# Reading a nanobody interface, one side chain at a time

An arginine, long and positively charged, stands on a helix beside a patch of tryptophans, phenylalanines and other nonpolar residues. This site belongs to a DUF6197 family protein from Mycobacterium marinum, and the binder is a nanobody (VHH). Every structure here is computed, and every verdict on binding comes from assessing those models rather than from measurement.

The target, possibly one domain of the protein: MSENTAADVLQALSLAREFLGRQPELPKGEAFKWINHWPCLCIVAAITAVSPTSRIRDGALDATRRALPRRFSRIEDYNDQATISEARELLQRAKDHALAVRVA

The starting nanobody: QVQLVESGGGSVQAGGSLRLSCAASGYTFSNNAMGWFRQAPGKEREGVAALFARFNTTYYADSVKGRFTVSLDNAKNTVYLQMNSLKPEDTALYYCAAEKPRDDGTKPYGEVGYWGQGTQVTVSA

Structure prediction before any mutation:
């Protein structure tokens, strides 16, 4: 992963985490749902929405997938059992892993 | 004081187009979310389209996807809803809405803070 791509992946993860922090809950079994008059996004949809290219989106999804608890192989399965706080913690772990590799 | 003023409503035949505008005063769209909502007689108000300018992201109700487009003109502090291929079931009072910003300039609380007065759209068969 190039240096510029790594920085862009970190930014996408940061923006997705910020986006999820605005919403009261995660949609379950769907990418998007209107809650309290606003569209609310699942984890994958939030990453997709804030990623300017498919390369950045895929990098952010890969980092998120690596940060999943061992019993989950898919972000979507984790999303359907997670709270907003847990989803934000997942994205923070994804950022921390990506940042640690970059610095190292 | 925040004011949202909708305009551009009117009557049109099915298949026609209209463009709604929402001009804001005392509010800046660039870091906040806004949405277009509609309410037909005897029905609950429903979300039609949303724009999250900070994230450059838009969302649409399934019933309007591919026909409606929301956009923002930052210079005019105005949000538009371009409505194409209109159907009689699109007949409703259309509202512009904006998220309430936090007092300290951080992200909105994730709820509507301000509503416009509404503009009527009527689509005849």
């Amino acid at each position: 992963m190039s240096e510029n791509t790594a920085a862009d992946v970190l930014q996408a993860l940061s923006l997705a985490r910020e986006f999820l922090g605005r919403q009261p809950e995660l949609p379950k079994g769907e990418a998007f749902k209107w809650i309290n008059h606003w569209p609310c996004l699942c984890i994958v949809a939030a990453i997709t929405a804030v990623s300017p290219t498919s390369r950045i989106r895929d990098g952010a999804l890969d980092a998120t997938r690596r940060a999943l608890p061992r019993r989950f192989s898919r972000i979507e399965d984790y999303n359907d059992q997670a709270t907003i706080s847990e989803a934000r913690e997942l994205l923070q772990r994804a950022k921390d892993h990506a940042l640690a590799v970059r610095v190292a | 004081q925040v004011q949202l003023v909708e305009s551009g409503g009117g009557s049109v035949q099915a298949g026609g187009s209209l463009r709604l505008s929402c001009a804001a005063s005392g509010y800046t769209f660039s870091n906040n979310a806004m949405g277009w909502f509609r309410q037909a007689p005897g029905k609950e108000r429903e979300g039609v389209a949303a724009l999250f300018a900070r994230f450059n992201t838009t969302y649409y109700a399934d019933s309007v996807k591919g026909r409606f487009t929301v956009s923002l003109d930052n210079a005019k502090n105005t949000v538009y809803l371009q409505m194409n291929s209109l159907k009689p079931e699109d007949t409703a009072l259309y509202y512009c809405a904006a998220e309430k910003p936090r007092d300290d300039g951080t992200k909105p609380y994730g709820e509507v803070g301000y509503w416009g007065q509404g503009t009527q759209v009527t689509v005849s068969a």

Numbering runs sequentially along each chain, with no antibody scheme. All substitutions are in the binder. Each mutant is built on the best design so far, called the reference, and compared with it.

## The CDR loops around the target's R22

Rate F52→S/E99→W: does it help, hurt or make no difference? It is predicted to hurt. In the reference, the binder's F52 in CDR2 rests on the target's F19 and P39, while E99 in CDR3 forms a salt bridge with the target's R22 and lies against W38. The mutant cannot be placed reliably on the target. It gives up both a ring and a charge, so neither substitution can be blamed alone.

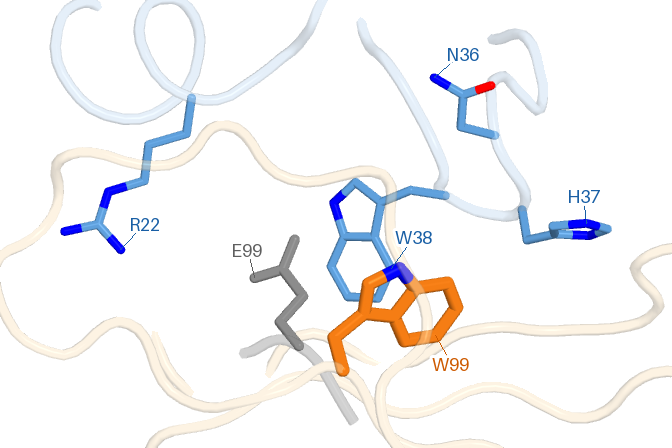
E99→W, with the old side chain in gray, the new one in orange and the target's R22, N36, H37 and W38 in blue. Here and below, any dashes link polar atoms that lie close in one sampled model; only those that persist from model to model count as bonds in the text.

Suppose K107→R were introduced into CDR3. What would happen to binding? Probably little, by the prediction. The lysine only grazes the target's E18, G21 and R22. Arginine makes a salt bridge with E18 but also brings its positive charge near R22, so attraction and repulsion may cancel.

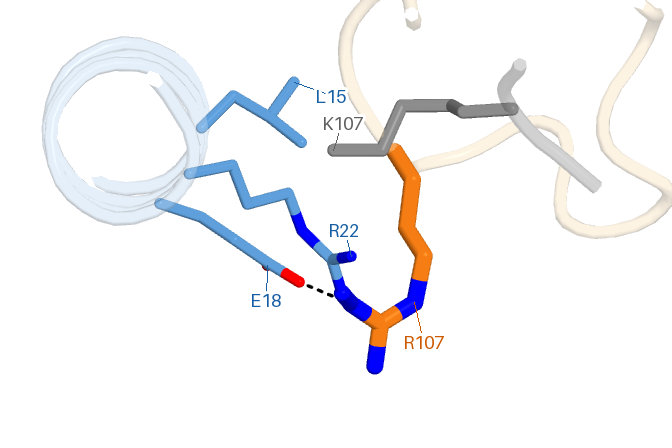
K107→R near the target's L15, E18 and R22, with the old binder laid onto the new pose.

Following P108→R, how does the binder compare with the reference? It is expected to bind comparably. This CDR3 proline brushes the target's R22, and the arginine merely brushes P24 instead. Neither seems to contribute much.

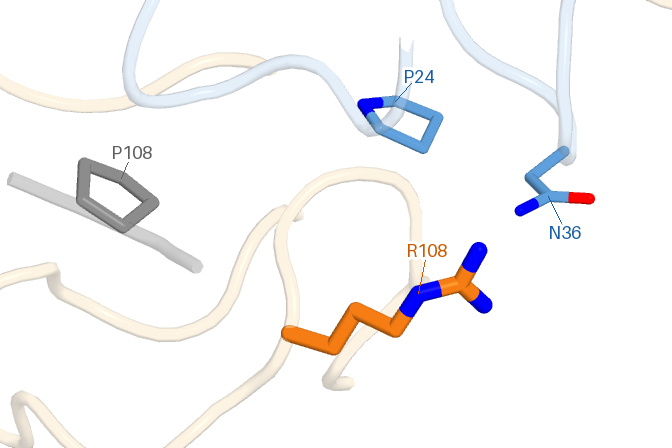
P108→R near the target's P24 and N36, with the old binder laid onto the new pose.

How would you rate A33→R/M34→V, in CDR1? The pair is neutral in the model. Arginine keeps the alanine's contact with the target's W38 and adds a hydrogen bond to the backbone of R22, while binder position 34 stays marginal. The backbone of the binder's N31 also bonds to R22, but its F52 loses the target's P39, which may offset the gains.

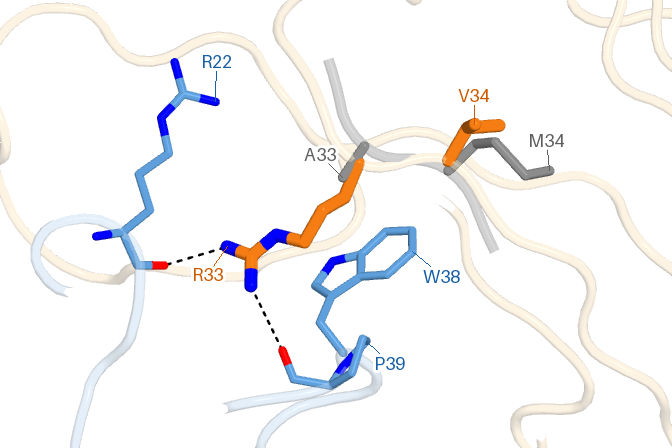
A33→R/M34→V beside the target's R22, W38 and P39.

Suppose the binder carried F52→D/K107→Y. What then? Predicted binding weakens greatly, and no dependable pose emerges. Aspartate puts a charge where a ring met the target's nonpolar F19 and P39, a plausible cause given how lightly K107 touches the target. Still, the two substitutions are not tested separately.

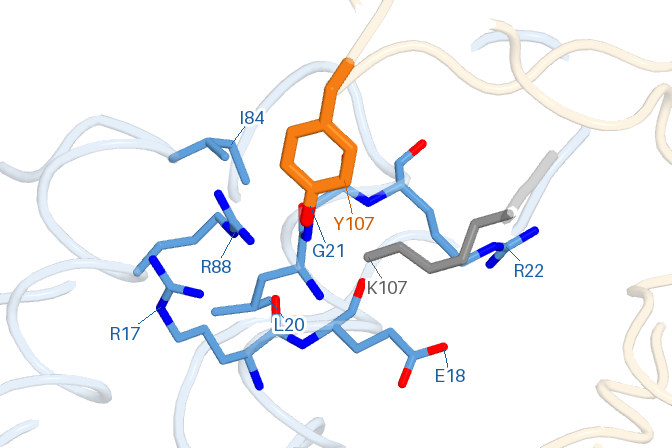
K107→Y near the target's E18, G21 and R22, with the mutant laid onto the earlier design's pose.

## The target's aromatic strands and the neighboring loop

After Y59→F in CDR2, how does the binder compare? It is predicted to bind better, and becomes the reference. Tyrosine lies against the target's F32, P39 and L41. Phenylalanine keeps all three and adds F19. Only a hydroxyl has gone, which suggests that a polar group is unwelcome among these greasy side chains.

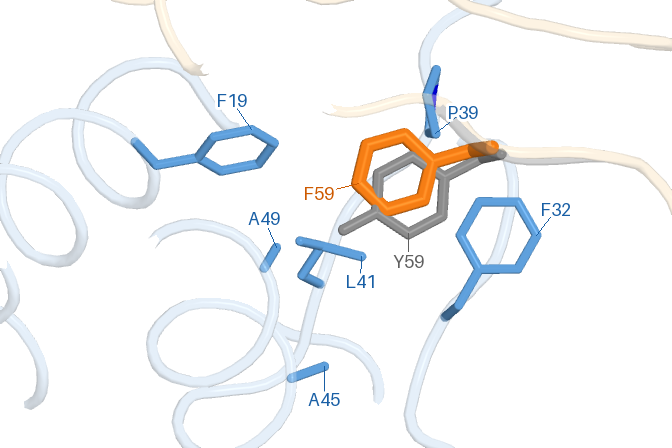
Y59→F among the target's F19, F32, P39 and L41.

Is A50→W helpful, harmful or neutral? It helps in the model and is carried forward. This CDR2 alanine touches the target's W34 and P39, and tryptophan extends the contact to W38, probably filling spare room. The binder's F52 also gains W38, and its Y109 gains the target's Q23 and P24, although its A33 and V112 no longer press on W38.

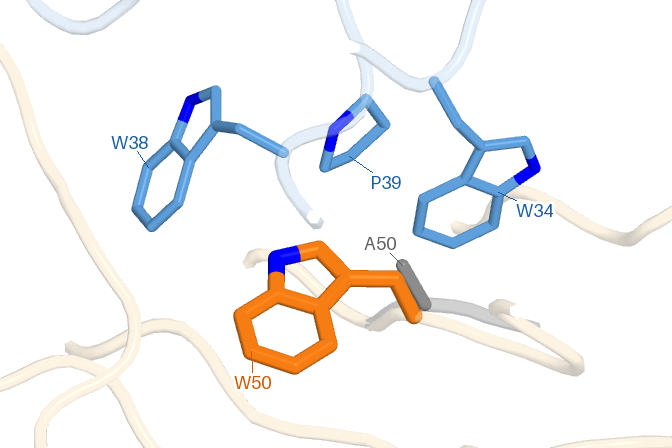
A50→W against the target's W34, W38 and P39.

Suppose M34→V/Y109→N came next. What would binding do? It would be expected to weaken. Binder position 34 has no lasting target contact either way. In CDR3, however, Y109 lies across the target's R22, Q23 and P24, whereas asparagine hardly reaches R22. Losing that broad surface is the likelier cause, though the pairing leaves it unproven.

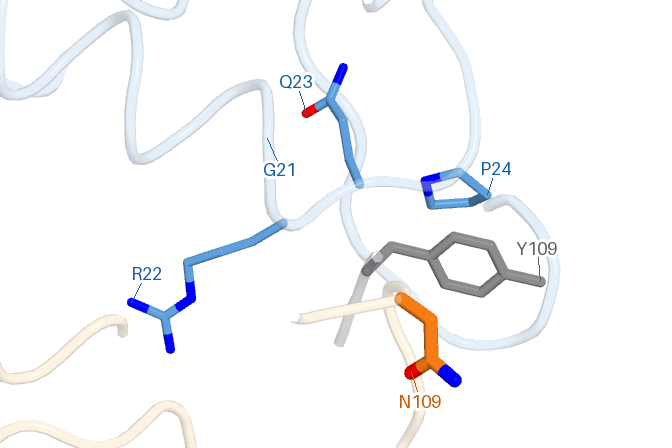
Y109→N beside the target's G21, R22, Q23 and P24.

Following F59→Y, where does the binder stand against the reference? Its predicted binding is far worse. The restored tyrosine holds the target's F32 and L41 but loses F19 and P39. Comparisons in both directions now suggest that the hydroxyl suits this nonpolar patch poorly.

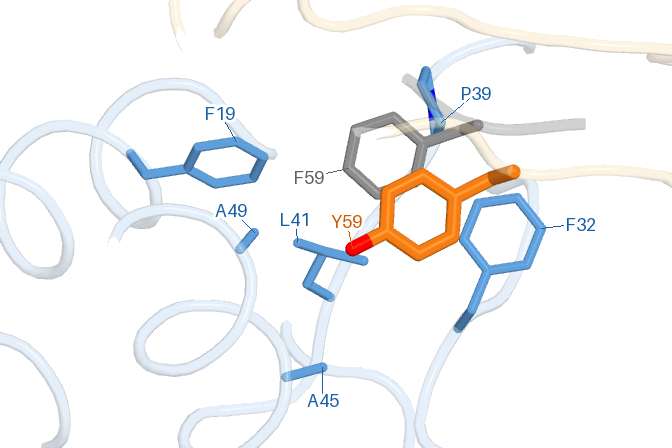
F59→Y among the target's F19, F32, P39 and L41.

Does A33→F help, hurt or do neither? It hurts, according to the model. The alanine by now only skims the target's R22 and W38. Phenylalanine settles on W38 and P39, and the binder's N31 gains a backbone hydrogen bond to R22. Yet the binder's W50 and F52 both lose W38, so the new ring seems to compete with its own neighbors.

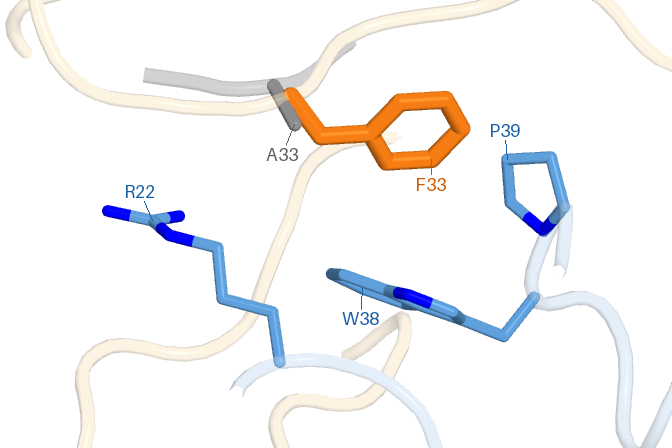
A33→F beside the target's R22, W38 and P39.

## Charged side chains in CDR3

Suppose K107→R were made in the present reference. Would binding change? Hardly at all, the model suggests. Neither side chain keeps a steady contact with the target, and the salt bridge to the target's E18 seen in the earlier mutant does not appear.

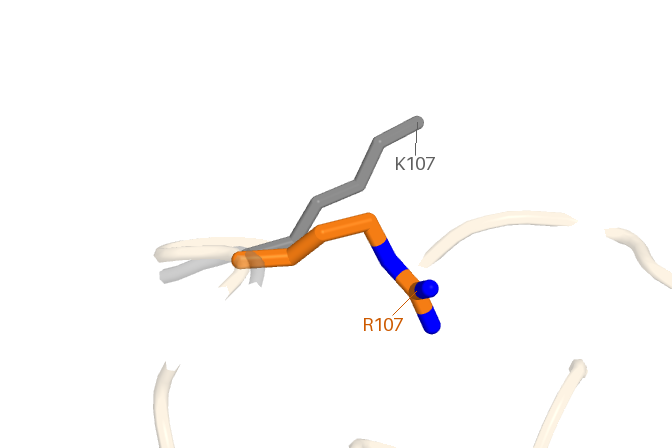
K107→R, with no target residue close enough to be drawn.

With E99→Q in place, how does the binder compare? It is expected to bind worse. Glutamine has nearly the shape of glutamate and still lies against the target's W38, but it cannot form the salt bridge with R22. That points to the negative charge as the useful feature.

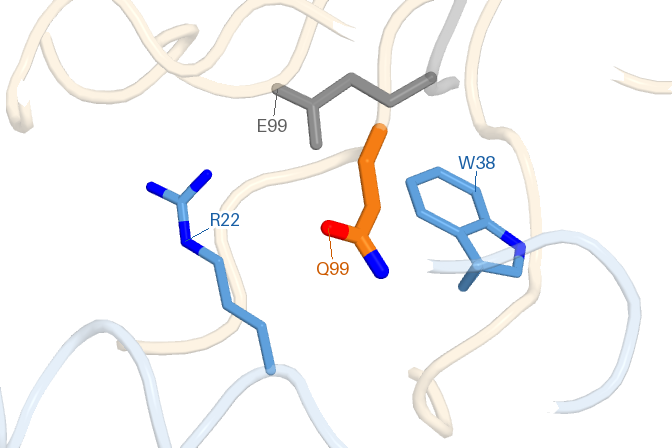
E99→Q beside the target's R22 and W38.

What rating would you give E99→Y? It is predicted to hurt badly, leaving no trustworthy model of the complex. Tyrosine removes the charge that pairs with the target's R22 and puts a bulky ring where glutamate met W38. Poor fit may explain why it fares worse than glutamine.

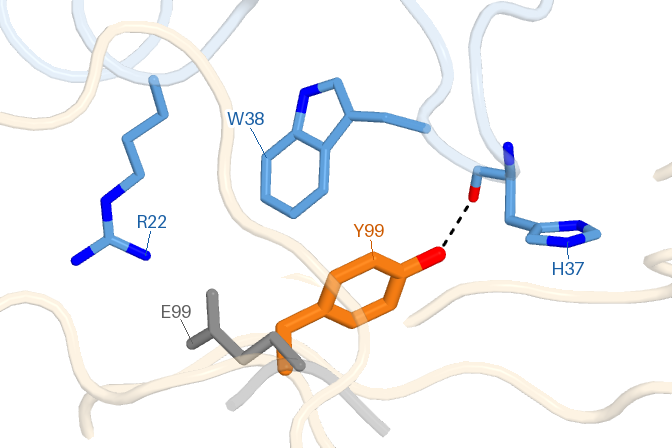
E99→Y near the target's R22, H37 and W38.

## The surface around the target's P39

Suppose F59→V were introduced. What would happen to binding? The prediction is that it improves, and this mutant becomes the reference. Valine keeps the target's F32 and P39 but gives up F19 and L41, while the binder's V112 gains the target's H37. The contacts do not readily explain the gain, but an aromatic ring is apparently unnecessary here.

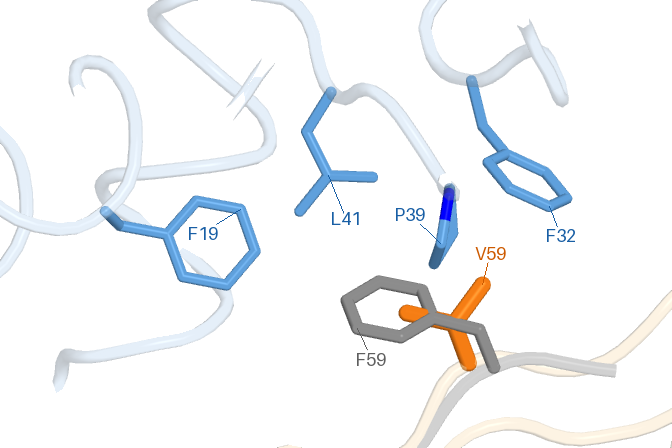
F59→V among the target's F19, F32, P39 and L41.

Following W50→M/Y109→H, how does the binder measure up? It binds better in the model, and both substitutions are kept. Methionine retains the target's W34 and P39 while releasing W38. Histidine covers the target's R22, Q23 and P24 as tyrosine did, and the binder's V59 now reaches L41. Slimmer side chains may let the surfaces settle together, but neither substitution can take the credit alone.

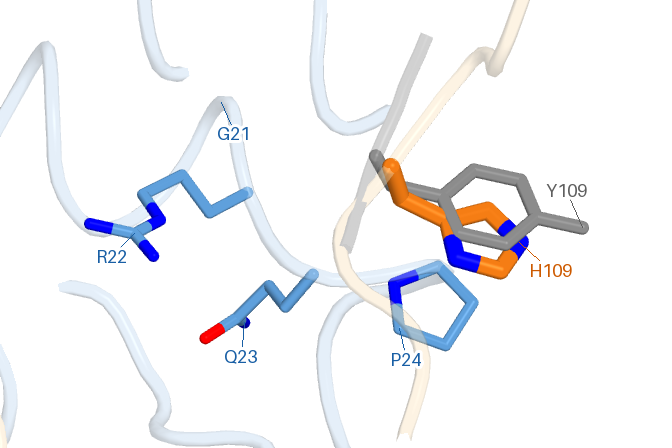
Y109→H beside the target's G21, R22, Q23 and P24.

Rate V59→L: a gain, a loss or neither? Neither, in the prediction, so valine stays. Leucine meets the same target residues, F32, P39 and L41, while the binder's T57 stops resting against the target's A49. The patch seems to accept either aliphatic side chain.

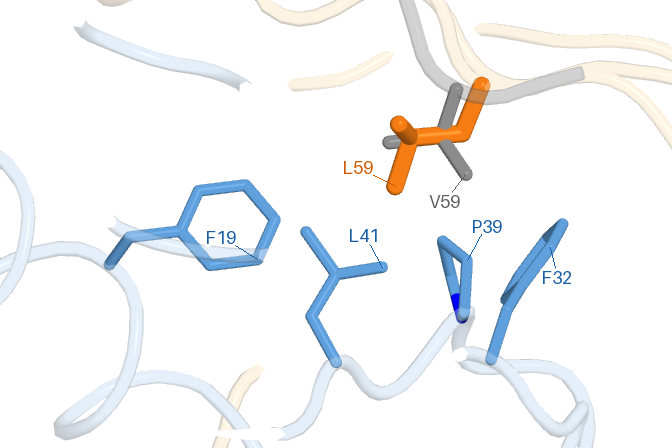
V59→L among the target's F19, F32, P39 and L41.

## Where CDR2 and CDR3 flank the target's tryptophans

Suppose G110→D were placed in CDR3. How would binding respond? It is predicted to weaken. The glycine's backbone forms a hydrogen bond with the backbone of the target's R22. Aspartate keeps that bond, adds a salt bridge to R22 and leans on R22 and W38. These contacts look favorable and do not explain the loss, but the loop may need glycine's flexibility or small size.

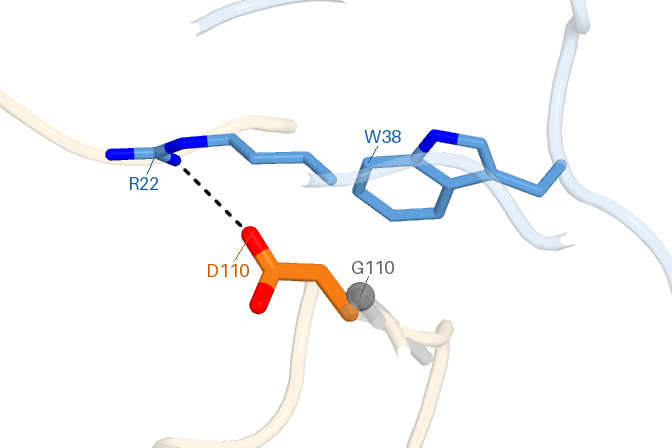
G110→D beside the target's R22 and W38.

After M50→L, how does the binder fare against the reference? Its computed binding is far worse. Leucine keeps the target's W34 but trades P39 for F32, and the pose shifts. The binder's V59 loses the target's L41, and its H109 loses R22 and Q23. Since the larger tryptophan is accepted here, leucine's branched shape is a likelier problem than its size.

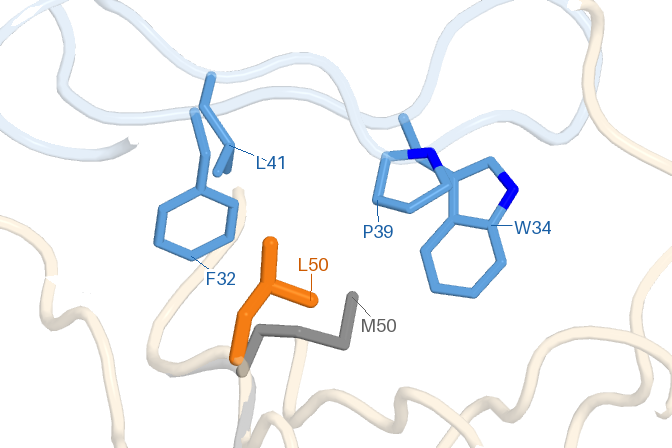
M50→L near the target's F32, W34, P39 and L41, with the old binder laid onto the new pose.

Would you rate G110→L helpful, harmful or neutral? It is very harmful in the model. The backbone hydrogen bond to the target's R22 disappears, and leucine makes only glancing contact with N36 and W38. Both a charged and a nonpolar replacement do worse than glycine, suggesting that this spot has little tolerance for a side chain.

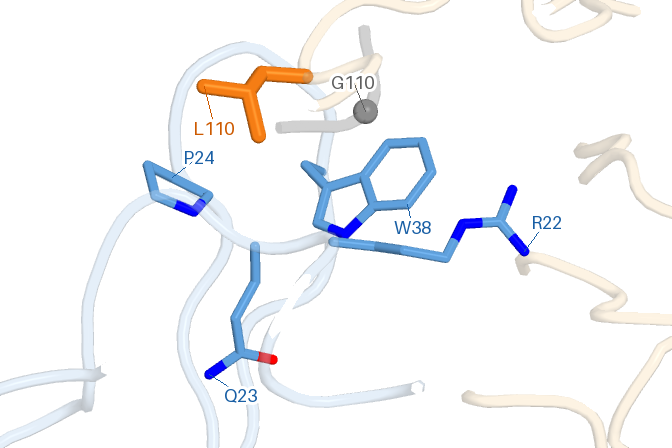
G110→L near the target's R22, Q23, P24 and W38.

## What this target wants from a binder

The best design carries A50→M/Y59→V/Y109→H relative to the start. It is predicted to bind far better than the starting nanobody, and its interface is modelled with confidence.

Its sequence: QVQLVESGGGSVQAGGSLRLSCAASGYTFSNNAMGWFRQAPGKEREGVAMLFARFNTTVYADSVKGRFTVSLDNAKNTVYLQMNSLKPEDTALYYCAAEKPRDDGTKPHGEVGYWGQGTQVTVSA

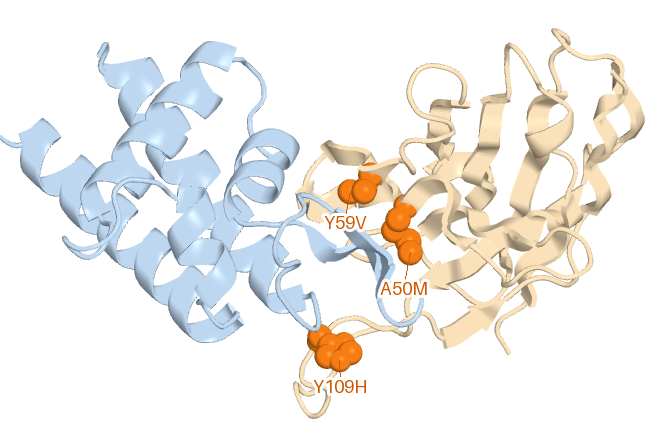
The whole final complex, with the target in pale blue, the binder in pale orange and the side chains that differ from the start as orange spheres.

Around the target's R22, the predictions favor a negative charge at binder position 99 and a glycine at 110 that bonds backbone to backbone. They also favor a ring at 109, histidine or tyrosine, lying across the target's R22, Q23 and P24, though that position is only changed alongside others.

Against the target's F32, W34, P39 and L41, they favor well-fitted nonpolar side chains: valine or leucine at binder position 59, and methionine or tryptophan at 50. The binder's F52 covers the target's F19, W38 and P39, and both double mutants that replace it lose a reliable pose.

Other contacts persist without being tested. The binder's R54 pairs with the target's E18, F55 lies on the helical surface around L15, F19 and V50, and T57 bonds to the backbone of A49. The binder's framework residue F37 meets the target's W34 and H37.

The predictions argue against tyrosine at binder position 59, leucine at 50, phenylalanine at 33, loss of the charge at 99, and aspartate or leucine at 110. Arginine at 107 or 108 offers little. Above all, they favor side chains that fit alongside their neighbors, since extra contacts alone do not reliably improve modelled binding.